Target, a ferredoxin-type protein from Campylobacter: MPDLSKRALFGKILGANEKPQDIMPPYFGGKFDCLECDLLCIKACHRDVLIYEEGRVKFDTSKLGCDFCKECANVCPNGVLSLENPAIINAKTFINVNSCLAWNDVICYNCYDVCKFKAIEYFGVFRPVINQKCVNCGECLSSCFKSAILMSVKKD

Starting design, a 64-residue minibinder: GLHPGSPRMKEMERRIEEILYNNLGPEAEEVSDKQMEYILYMLARDYPGASDEEILEAIEDYLN

The two are predicted to dock like this:
């Protein structure tokens, strides 16, 4: 992880008193209307990547990744998730080179093997890098038993 | 191409180092060699024609 001084600088520049933006599932329209909702999107998601916290739908890829099946958007009655919105996850996915087995000279292809978008490119045997084919679905996160693959919110 | 010795890779490495020192000063030395290598490969693949501002944003996204 980058040192604290770099993080503190960006936090102060970007308004340290604002709530962090959460990573949202695809089809999110930017506004919440989930209070007293029947949680139809969570029930419809066969990948179990949607959770309900603090009155809002959230994206949780701790077990599986999103397969972009559209069912959550199809069932949301309040337009929080809608097919009018793009199939884009507001995240960036990267590899922590300090914990990744391959970057530390142990042969490993776990993330490469599960990525359906072929977004993991090896520069030599020991240097996996996530490229722009990545759609931030989260599928590879649980495949890494070193937990070296991290997702963070993408700032606009 | 995308091999370490290519002119494109050498130029990208130079740009990354310049951008880091211009924005972090001495703290640029706290970025590890492996982090620099990851950033280099990521940018060479994804941002071959990127502006310095786009490169800086990508570096900050990785290091954040």
């Amino acid at each position: 992880m980058p040192d604290l001084s770099k993080r503190a600088l960006f936090g102060k520049i970007l308004g340290a008193n604002e709530k962090p933006q959460d990573i949202m599932p695809p089809y999110f329209g930017g506004k919440f209307d989930c209070l007293e909702c029947d949680l139809l999107c969570i029930k419809a998601c066969h990948r179990d990547v949607l959770i309900y916290e603090e009155g809002r739908v959230k994206f949780d890829t701790s077990k599986l990744g999103c397969d972009f099946c559209k069912e959550c958007a199809n069932v949301c009655p309040n337009g929080v998730l809608s097919l009018e919105n793009p199939a884009i996850i507001n995240a960036k996915t990267f590899i922590n080179v300090n914990s990744c087995l391959a970057w530390n000279d142990v042969i490993c292809y776990n993330c490469y093997d599960v990525c359906k978008f072929k977004a993991i490119e090896y520069f030599g045997v020991f240097r996996p890098v996530i490229n722009q084919k990545c759609v931030n679905c989260g599928e590879c996160l649980s495949s890494c038993f070193k937990s070296a693959i991290l997702m963070s919110v993408k700032k606009d | 191409g995308l091999h370490p010795g290519s002119p494109r890779m050498k130029e990208m490495e130079r740009r990354i180092e310049e951008i880091l020192y211009n924005n972090l000063g001495p703290e640029a030395e706290e970025v590890s060699d492996k982090q620099m290598e990851y950033i280099l490969y990521m940018l060479a693949r994804d941002y071959p024609g990127a502006s310095d501002e786009e490169i800086l944003e990508a570096i900050e996204d990785y290091l954040n």

The site was built around target strand residues Phe94, Ile95, Val129 and Ile130, with Trp103 in a helix and Val97, Phe123 and Arg127 in loops. The binder's helix 3 lay across it, presenting Lys34, Glu37, Tyr38, Tyr41, Arg45 and Asp46, while helix 4 reached target Lys92 and Phe94. All structures and binding outcomes here were computed, and none was measured.

Every mutation is in the binder. Each mutant was made from, and compared with, the best design so far, called the reference.

## Mutant 1: P4R

P4R was predicted to enhance binding. Neither proline nor arginine at this loop position kept a steady contact with the target. The backbone of binder Asp61 gained a hydrogen bond to target Lys92, but the contacts gave no direct explanation for the improvement. P4R was carried forward.

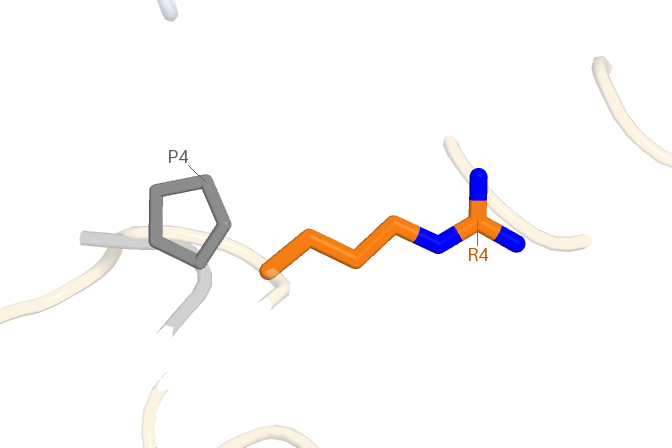
P4R, with no target residue near enough to draw; close-ups show old side chains in gray, new ones in orange and target residues in blue. Each close-up shows one of several predicted models, with close polar atoms joined by dashes; the text goes by what most predictions agree on, which may be fewer bonds.

## Mutant 2: Y38R

With Y38R, binding was expected to fall sharply relative to the reference. Tyr38, in helix 3, had nestled against target Ile95, Val97, Trp103 and Val129 and hydrogen-bonded to the backbone of Ile95 and Ile130. Arginine held no lasting contact, and the binder shifted to another pose. A flexible, charged side chain probably could not replace a ring in this largely nonpolar spot. The reference stood.

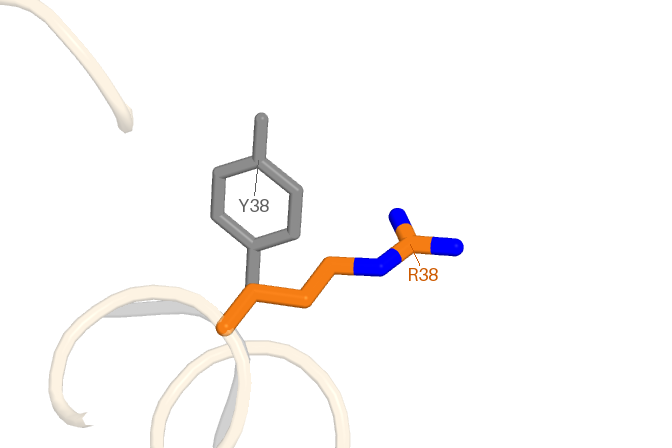
Y38R, with the old binder overlaid on the new pose and no target residue in drawing range.

## Mutant 3: L2M/R45M

With L2M/R45M, the modelled complex seemed more tightly bound. Loop residue 2 touched target Phe123 as before. In helix 3, Arg45 had formed a salt bridge with target Glu121; methionine gave that up but lay against Glu121, Phe123, Val129 and Asn131. The broader packing plausibly outweighed both the lost charge pair and the loss of binder Asp61's bond to target Lys92, though neither mutation was tested alone. Both were kept.

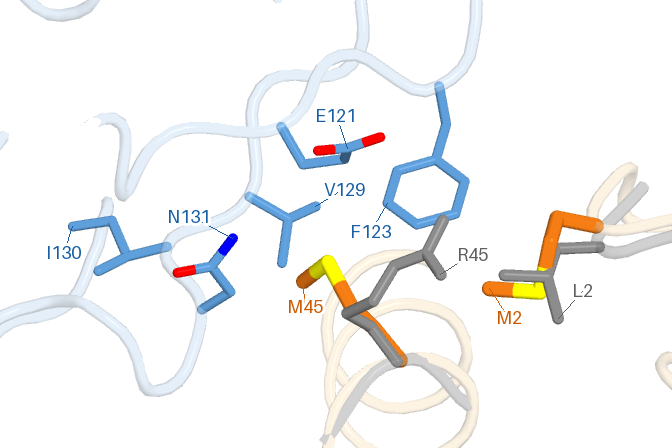
R45M and L2M with target Glu121, Phe123, Val129, Ile130 and Asn131.

## Mutant 4: Y38F/L63E

Y38F/L63E was set against the reference, and its predicted binding was judged far worse. No reliable pose emerged. Phenylalanine kept the ring at position 38 but lacked the hydroxyl needed to bond with the backbone of target Ile130. Leu63, in helix 4, had only grazed target Leu9, so the hydroxyl was the likelier cause, although the new charge could have contributed. Both were dropped.

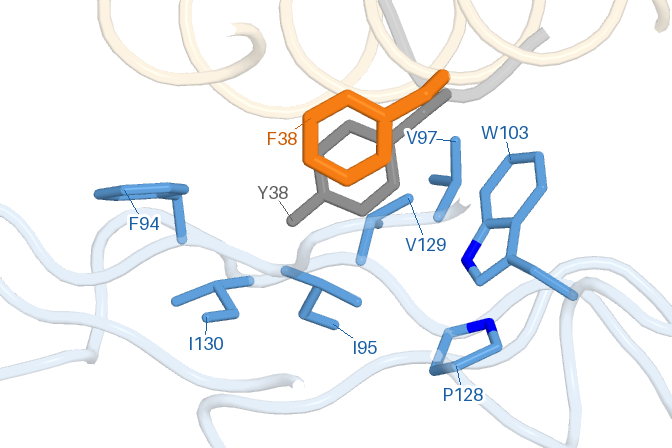
Y38F with target Phe94, Ile95, Val97, Trp103, Pro128, Val129 and Ile130.

## Mutant 5: M2L/Q35D

The prediction for M2L/Q35D was stronger binding. The restored Leu2 still met target Phe123, and Asp35 in helix 3 only brushed target Val97, as glutamine had. The differences lay elsewhere: binder Tyr38 bonded to the backbone of target Ile95 again, binder Tyr62 lost its bond to that backbone, and binder Met42 settled against target Phe94. Helix 3 may have seated better, but neither mutation could be credited individually. This became the reference.

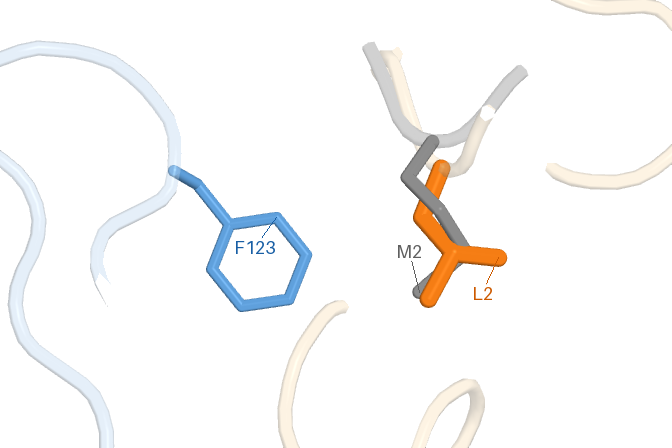
M2L beside target Phe123.

## Mutant 6: D35M/Y38W

For D35M/Y38W, the expected affinity dropped far below the reference, and the binder could not be placed with confidence. Asp35 had been marginal to the interface, whereas Tyr38 was surrounded by target Phe94, Ile95, Val97, Trp103 and Val129. Tryptophan was probably too bulky there and unable to reproduce tyrosine's hydrogen bonds. Neither mutation was kept.

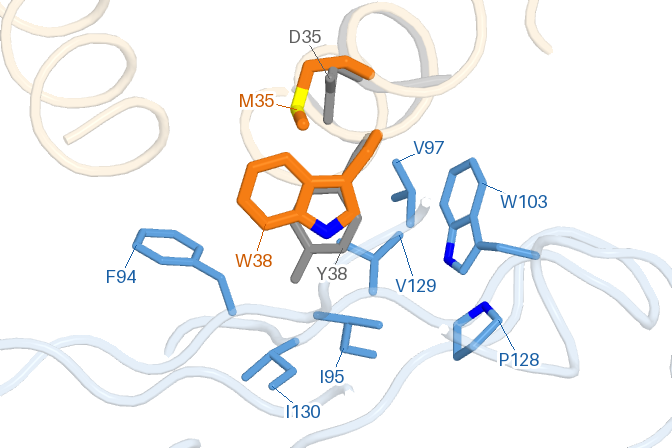
Y38W and D35M, overlaid on the earlier pose, with target Phe94, Ile95, Val97, Trp103, Val129 and Ile130.

## Mutant 7: L2F/Y38W/D46P

With L2F/Y38W/D46P, the modelled complex seemed much more loosely bound and had no dependable pose. Besides enlarging the residue next to target Phe123 and again replacing Tyr38, this mutant removed Asp46, which had touched target Asn131 and Gln132 and bonded to the Gln132 backbone. Proline could also have distorted the end of helix 3. The causes were inseparable, and the reference stayed.

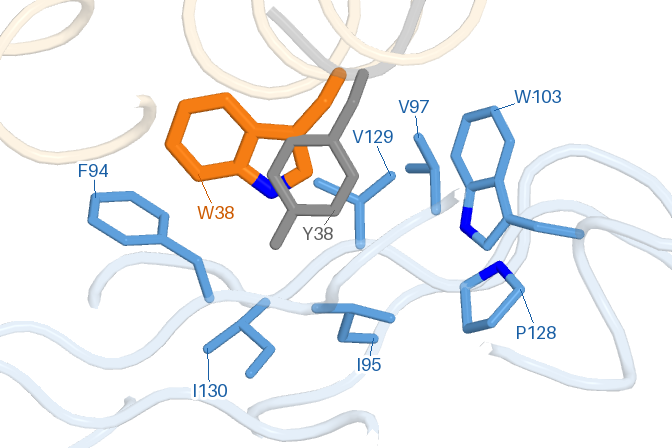
Y38W, overlaid on the earlier pose, among target Phe94, Ile95, Val97, Trp103, Val129 and Ile130.

## Mutant 8: L2E/Y41F

L2E/Y41F was judged worse than the reference in predicted binding. Phe41 retained tyrosine's contacts with target Phe123, Arg127 and Val129, while Glu2 hardly reached Phe123, where leucine had rested. A carboxylate suits an aromatic face poorly, which pointed to L2E, but a cost from losing the Tyr41 hydroxyl was not excluded. Both were discarded.

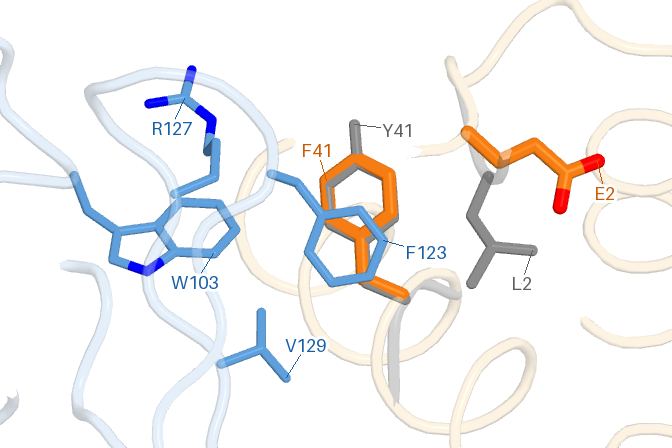
Y41F and L2E with target Trp103, Phe123, Arg127 and Val129.

## Mutant 9: Y38F/D46S

Y38F/D46S was predicted to reduce binding greatly, and gave no trustworthy pose. Phenylalanine could not make Tyr38's bonds to the backbone of target Ile95 and Ile130, and serine may have been too short to reach target Gln132 as Asp46 had. Y38F had now fared badly with two different partners, strengthening the case for the hydroxyl. The reference was unchanged.

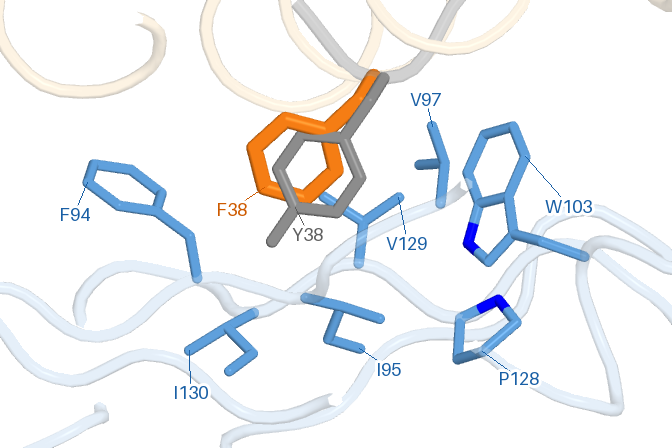
Y38F, overlaid on the earlier pose, among target Phe94, Ile95, Val97, Trp103, Val129 and Ile130.

## Mutant 10: Y41E/D46E

With Y41E/D46E, binding was expected to decrease steeply. The binder's placement became uncertain. Y41E swapped the ring covering target Phe123 and Val129 for an acid, a poor match despite nearby Arg127. D46E kept the charge but lengthened the side chain that had bonded to target Gln132. Either could have been responsible, and neither was kept.

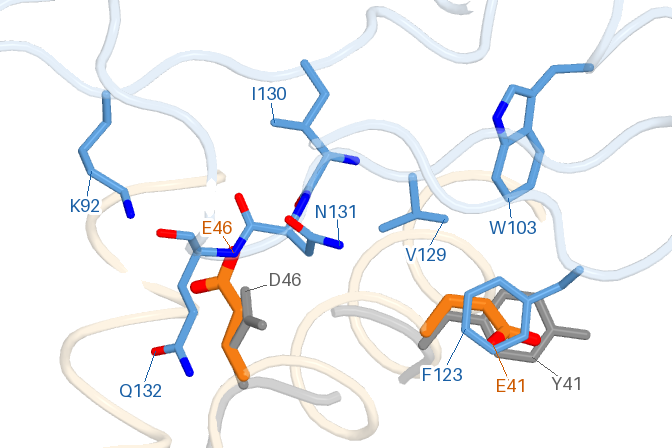
D46E and Y41E, overlaid on the earlier pose, with target Trp103, Phe123, Val129, Asn131 and Gln132.

## Mutant 11: K34P/Y47F

With K34P/Y47F, the complex seemed far less tightly bound in the prediction. The pose changed, and neither new residue stayed in contact. Lys34 had lain along target Val97 and Trp103, hydrogen-bonding to Asn104 and the Trp103 backbone. Proline could offer neither bond and probably strained helix 3. Loop residue Tyr47 had only skimmed target Lys92, making it the weaker suspect. Both were dropped.

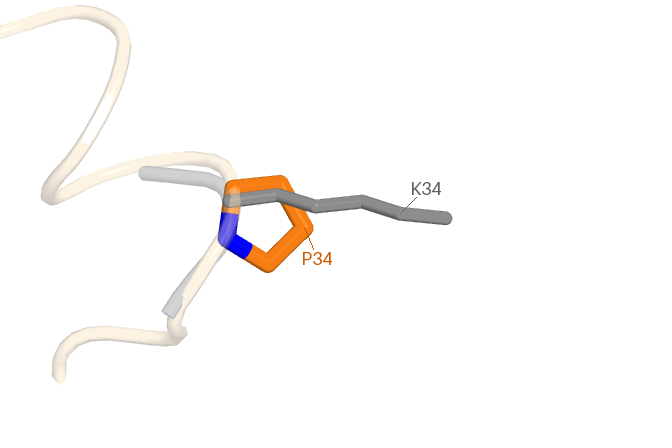
K34P, with the old binder overlaid on the new pose and no target residue close enough to show.

## Mutant 12: D35E/D46V

The computed binding of D35E/D46V was judged far worse. Val46 still touched target Asn131 and Gln132 but lost the hydrogen bond. Glu35 gained a salt bridge to target Lys6, and binder Glu30, Tyr62 and Asn64 picked up hydrogen bonds. However, contacts lapsed from binder Glu37, Tyr38 and Met42 to target Arg127, the Ile95 backbone and Phe94, respectively. The gains, mostly peripheral, apparently did not offset the central losses. The reference stood.

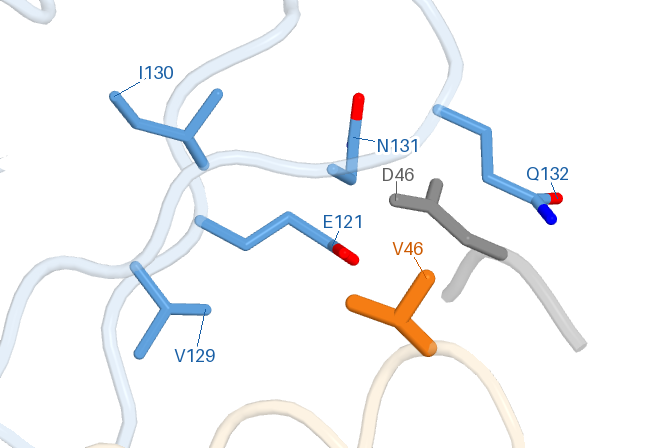
D46V with target Glu121, Val129, Ile130, Asn131 and Gln132.

## Mutant 13: E57L/D61E/Y62S

E57L/D61E/Y62S, all in helix 4, was predicted to weaken binding greatly. Asp61 had touched target Phe94 and formed a salt bridge with Lys154; glutamate met only Lys92. Ser62 barely reached Phe94, which tyrosine had covered, and Leu57 lost a faint contact with Lys154. Binder Met42 also left Phe94, and Tyr38 lost its bond to target Ile95, suggesting that helix 4 helped hold helix 3 in place. None was kept.

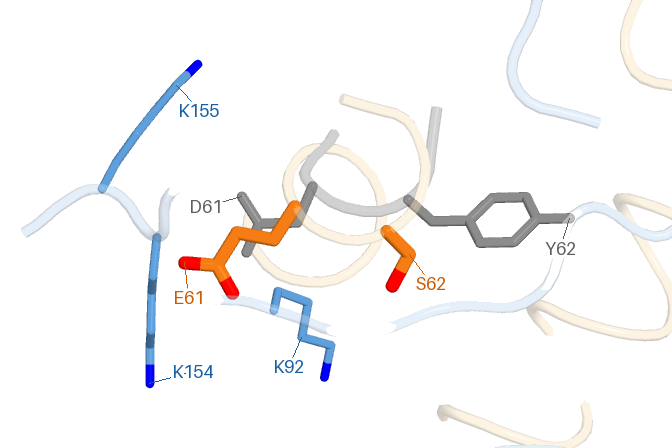
D61E and Y62S, with the old binder overlaid on the new pose, near target Lys92, Lys154 and Lys155.

## Mutant 14: L2Q/M42F/E57Y

For L2Q/M42F/E57Y, a large decrease in binding was expected. Gln2 scarcely touched target Phe123, and Tyr57 made no stable contact. Phe42 gave up methionine's contact with target Phe94 and merely grazed Val129 and Ile130, perhaps because a rigid ring fitted less readily. Binder Asp61 gained a salt bridge and a backbone hydrogen bond with target Lys92, but Tyr38 again lost its bond to target Ile95. All three were dropped.

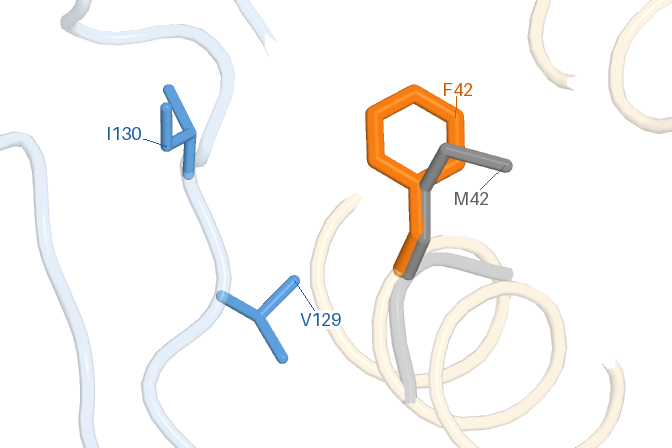
M42F, with the old binder overlaid on the new pose, near target Val129 and Ile130.

## Mutant 15: R4K/Y41E/D46E

With R4K/Y41E/D46E, the modelled complex seemed much looser, and no pose was convincing. R4K was a conservative change away from the interface. The result matched mutant 10, so the acids, facing target Phe123 and Gln132, were the probable cause. The reference remained.

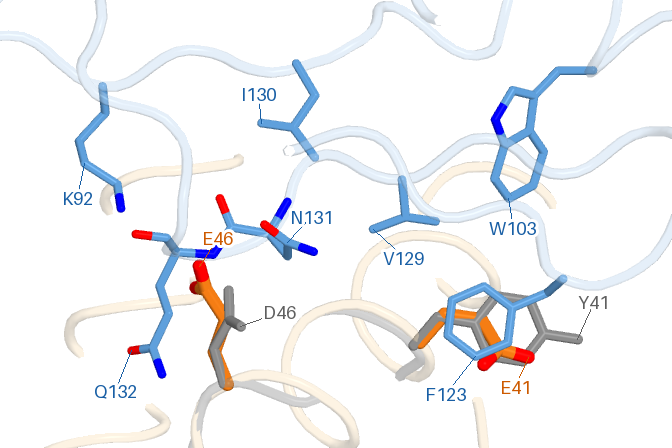
D46E and Y41E, overlaid on the earlier pose, near target Trp103, Phe123, Val129, Asn131 and Gln132.

## Mutant 16: D46L/E57K

D46L/E57K was rated far worse in predicted binding. Leu46 kept contact with target Asn131 but lost Gln132, whose backbone a nonpolar side chain cannot hydrogen-bond to. Lys57 lost glutamate's slight contact with target Lys154, possibly through charge repulsion. Neither was carried forward.

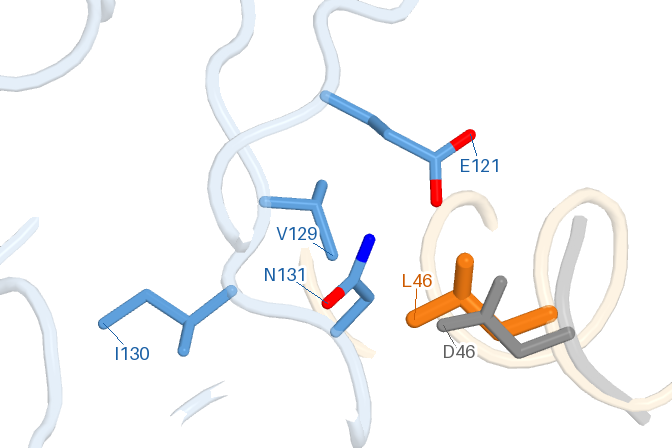
D46L, with the old binder overlaid on the new pose, near target Glu121, Val129, Ile130 and Asn131.

## Mutant 17: K34L/E37K/D46Y

The prediction for K34L/E37K/D46Y was much weaker binding, with no credible pose. Leucine lacked Lys34's amine for bonding to target Trp103 and Asn104. E37K put a positive charge where glutamate had paired with target Arg127, and tyrosine was far bulkier than the aspartate beside target Gln132. Any of these could have sufficed, and all were dropped.

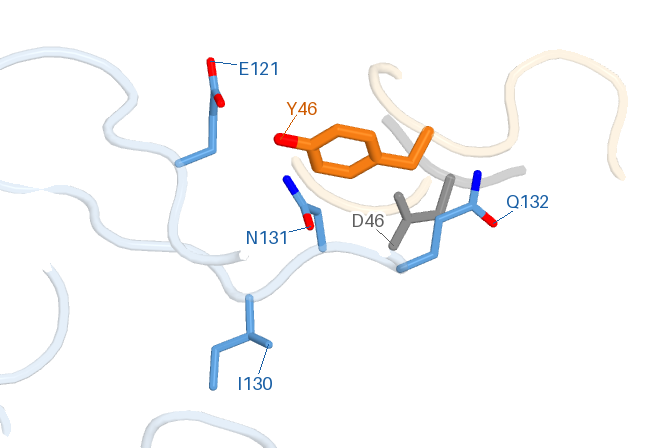
D46Y, overlaid on the earlier pose, with target Glu121, Ile130, Asn131 and Gln132.

## Mutant 18: D46E/Y62L

With D46E/Y62L, binding was expected to fall well below the reference. Leu62 preserved contact with target Phe94, whereas Glu46 lost the backbone hydrogen bond and only brushed target Asn131 and Gln132. This suggested that aspartate's length mattered and its charge was not enough, though Y62L could have shared the cost. The reference stood.

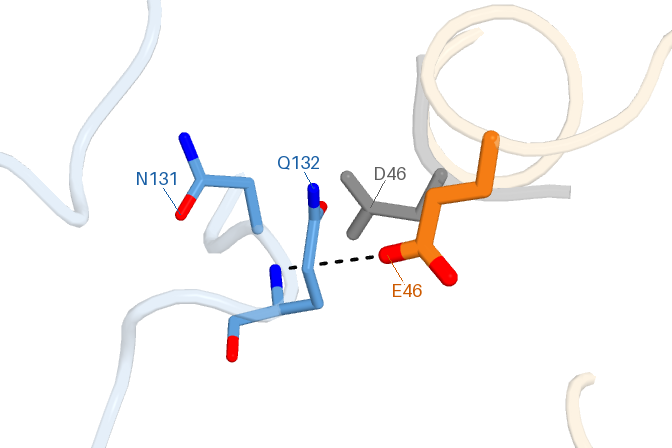
D46E, with the old binder overlaid on the new pose, near target Asn131 and Gln132.

## Mutant 19: L24Y/G49D/E60D

With L24Y/G49D/E60D, the modelled complex seemed more tightly bound. Position 24 in helix 1 and loop position 49 had no steady target contact before or after. Asp60, in helix 4, came lightly against target Lys92, and the backbone of binder Asp61 regained its bond to that lysine. These small changes did not clearly explain the gain. All three mutations were kept.

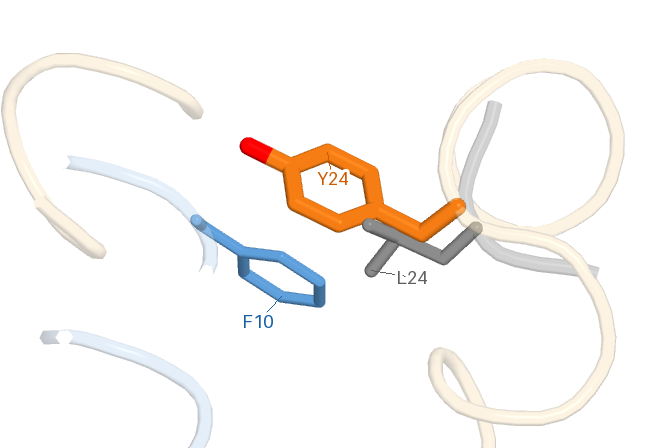
L24Y, with the old binder overlaid on the new pose, near target Phe10.

## The best design

Mutant 19 was the best overall: GLHRGSPRMKEMERRIEEILYNNYGPEAEEVSDKDMEYILYMLAMDYPDASDEEILEAIDDYLN

It differed from the start by P4R/L24Y/Q35D/R45M/G49D/E60D. It was predicted to bind far better, with a confidently modelled interface.

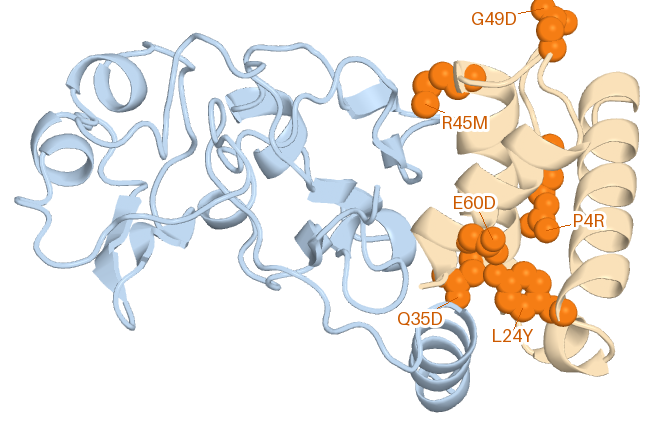
The final complex, with the target in pale blue, the binder in pale orange and side chains that differ from the start as orange spheres.

## What the target wants

The predictions favored a binder anchored by helix 3, with tyrosine at position 38 filling the nonpolar patch around target Ile95 and bonding to the backbone of Ile95 and Ile130. Arginine there was heavily penalized on its own, as was every mutant carrying phenylalanine or tryptophan. They also favored aspartate at 46 for the backbone of target Gln132. Every replacement there came with a large predicted loss, though always alongside other mutations.

On similarly combined evidence, the favored nonpolar contacts were an aromatic ring at 41 and methionine at 45 over target Phe123 and Val129, leucine or methionine at 2 against Phe123, and binder Met42 and Tyr62 against target Phe94. Around these, binder Lys34 bonded to target Trp103 and Asn104, binder Glu37 paired with target Arg127, and binder Asp61 with target Lys154.

The predictions argued against proline in helix 3, acids facing target Phe123, and trading central packing or backbone hydrogen bonds for salt bridges at the rim.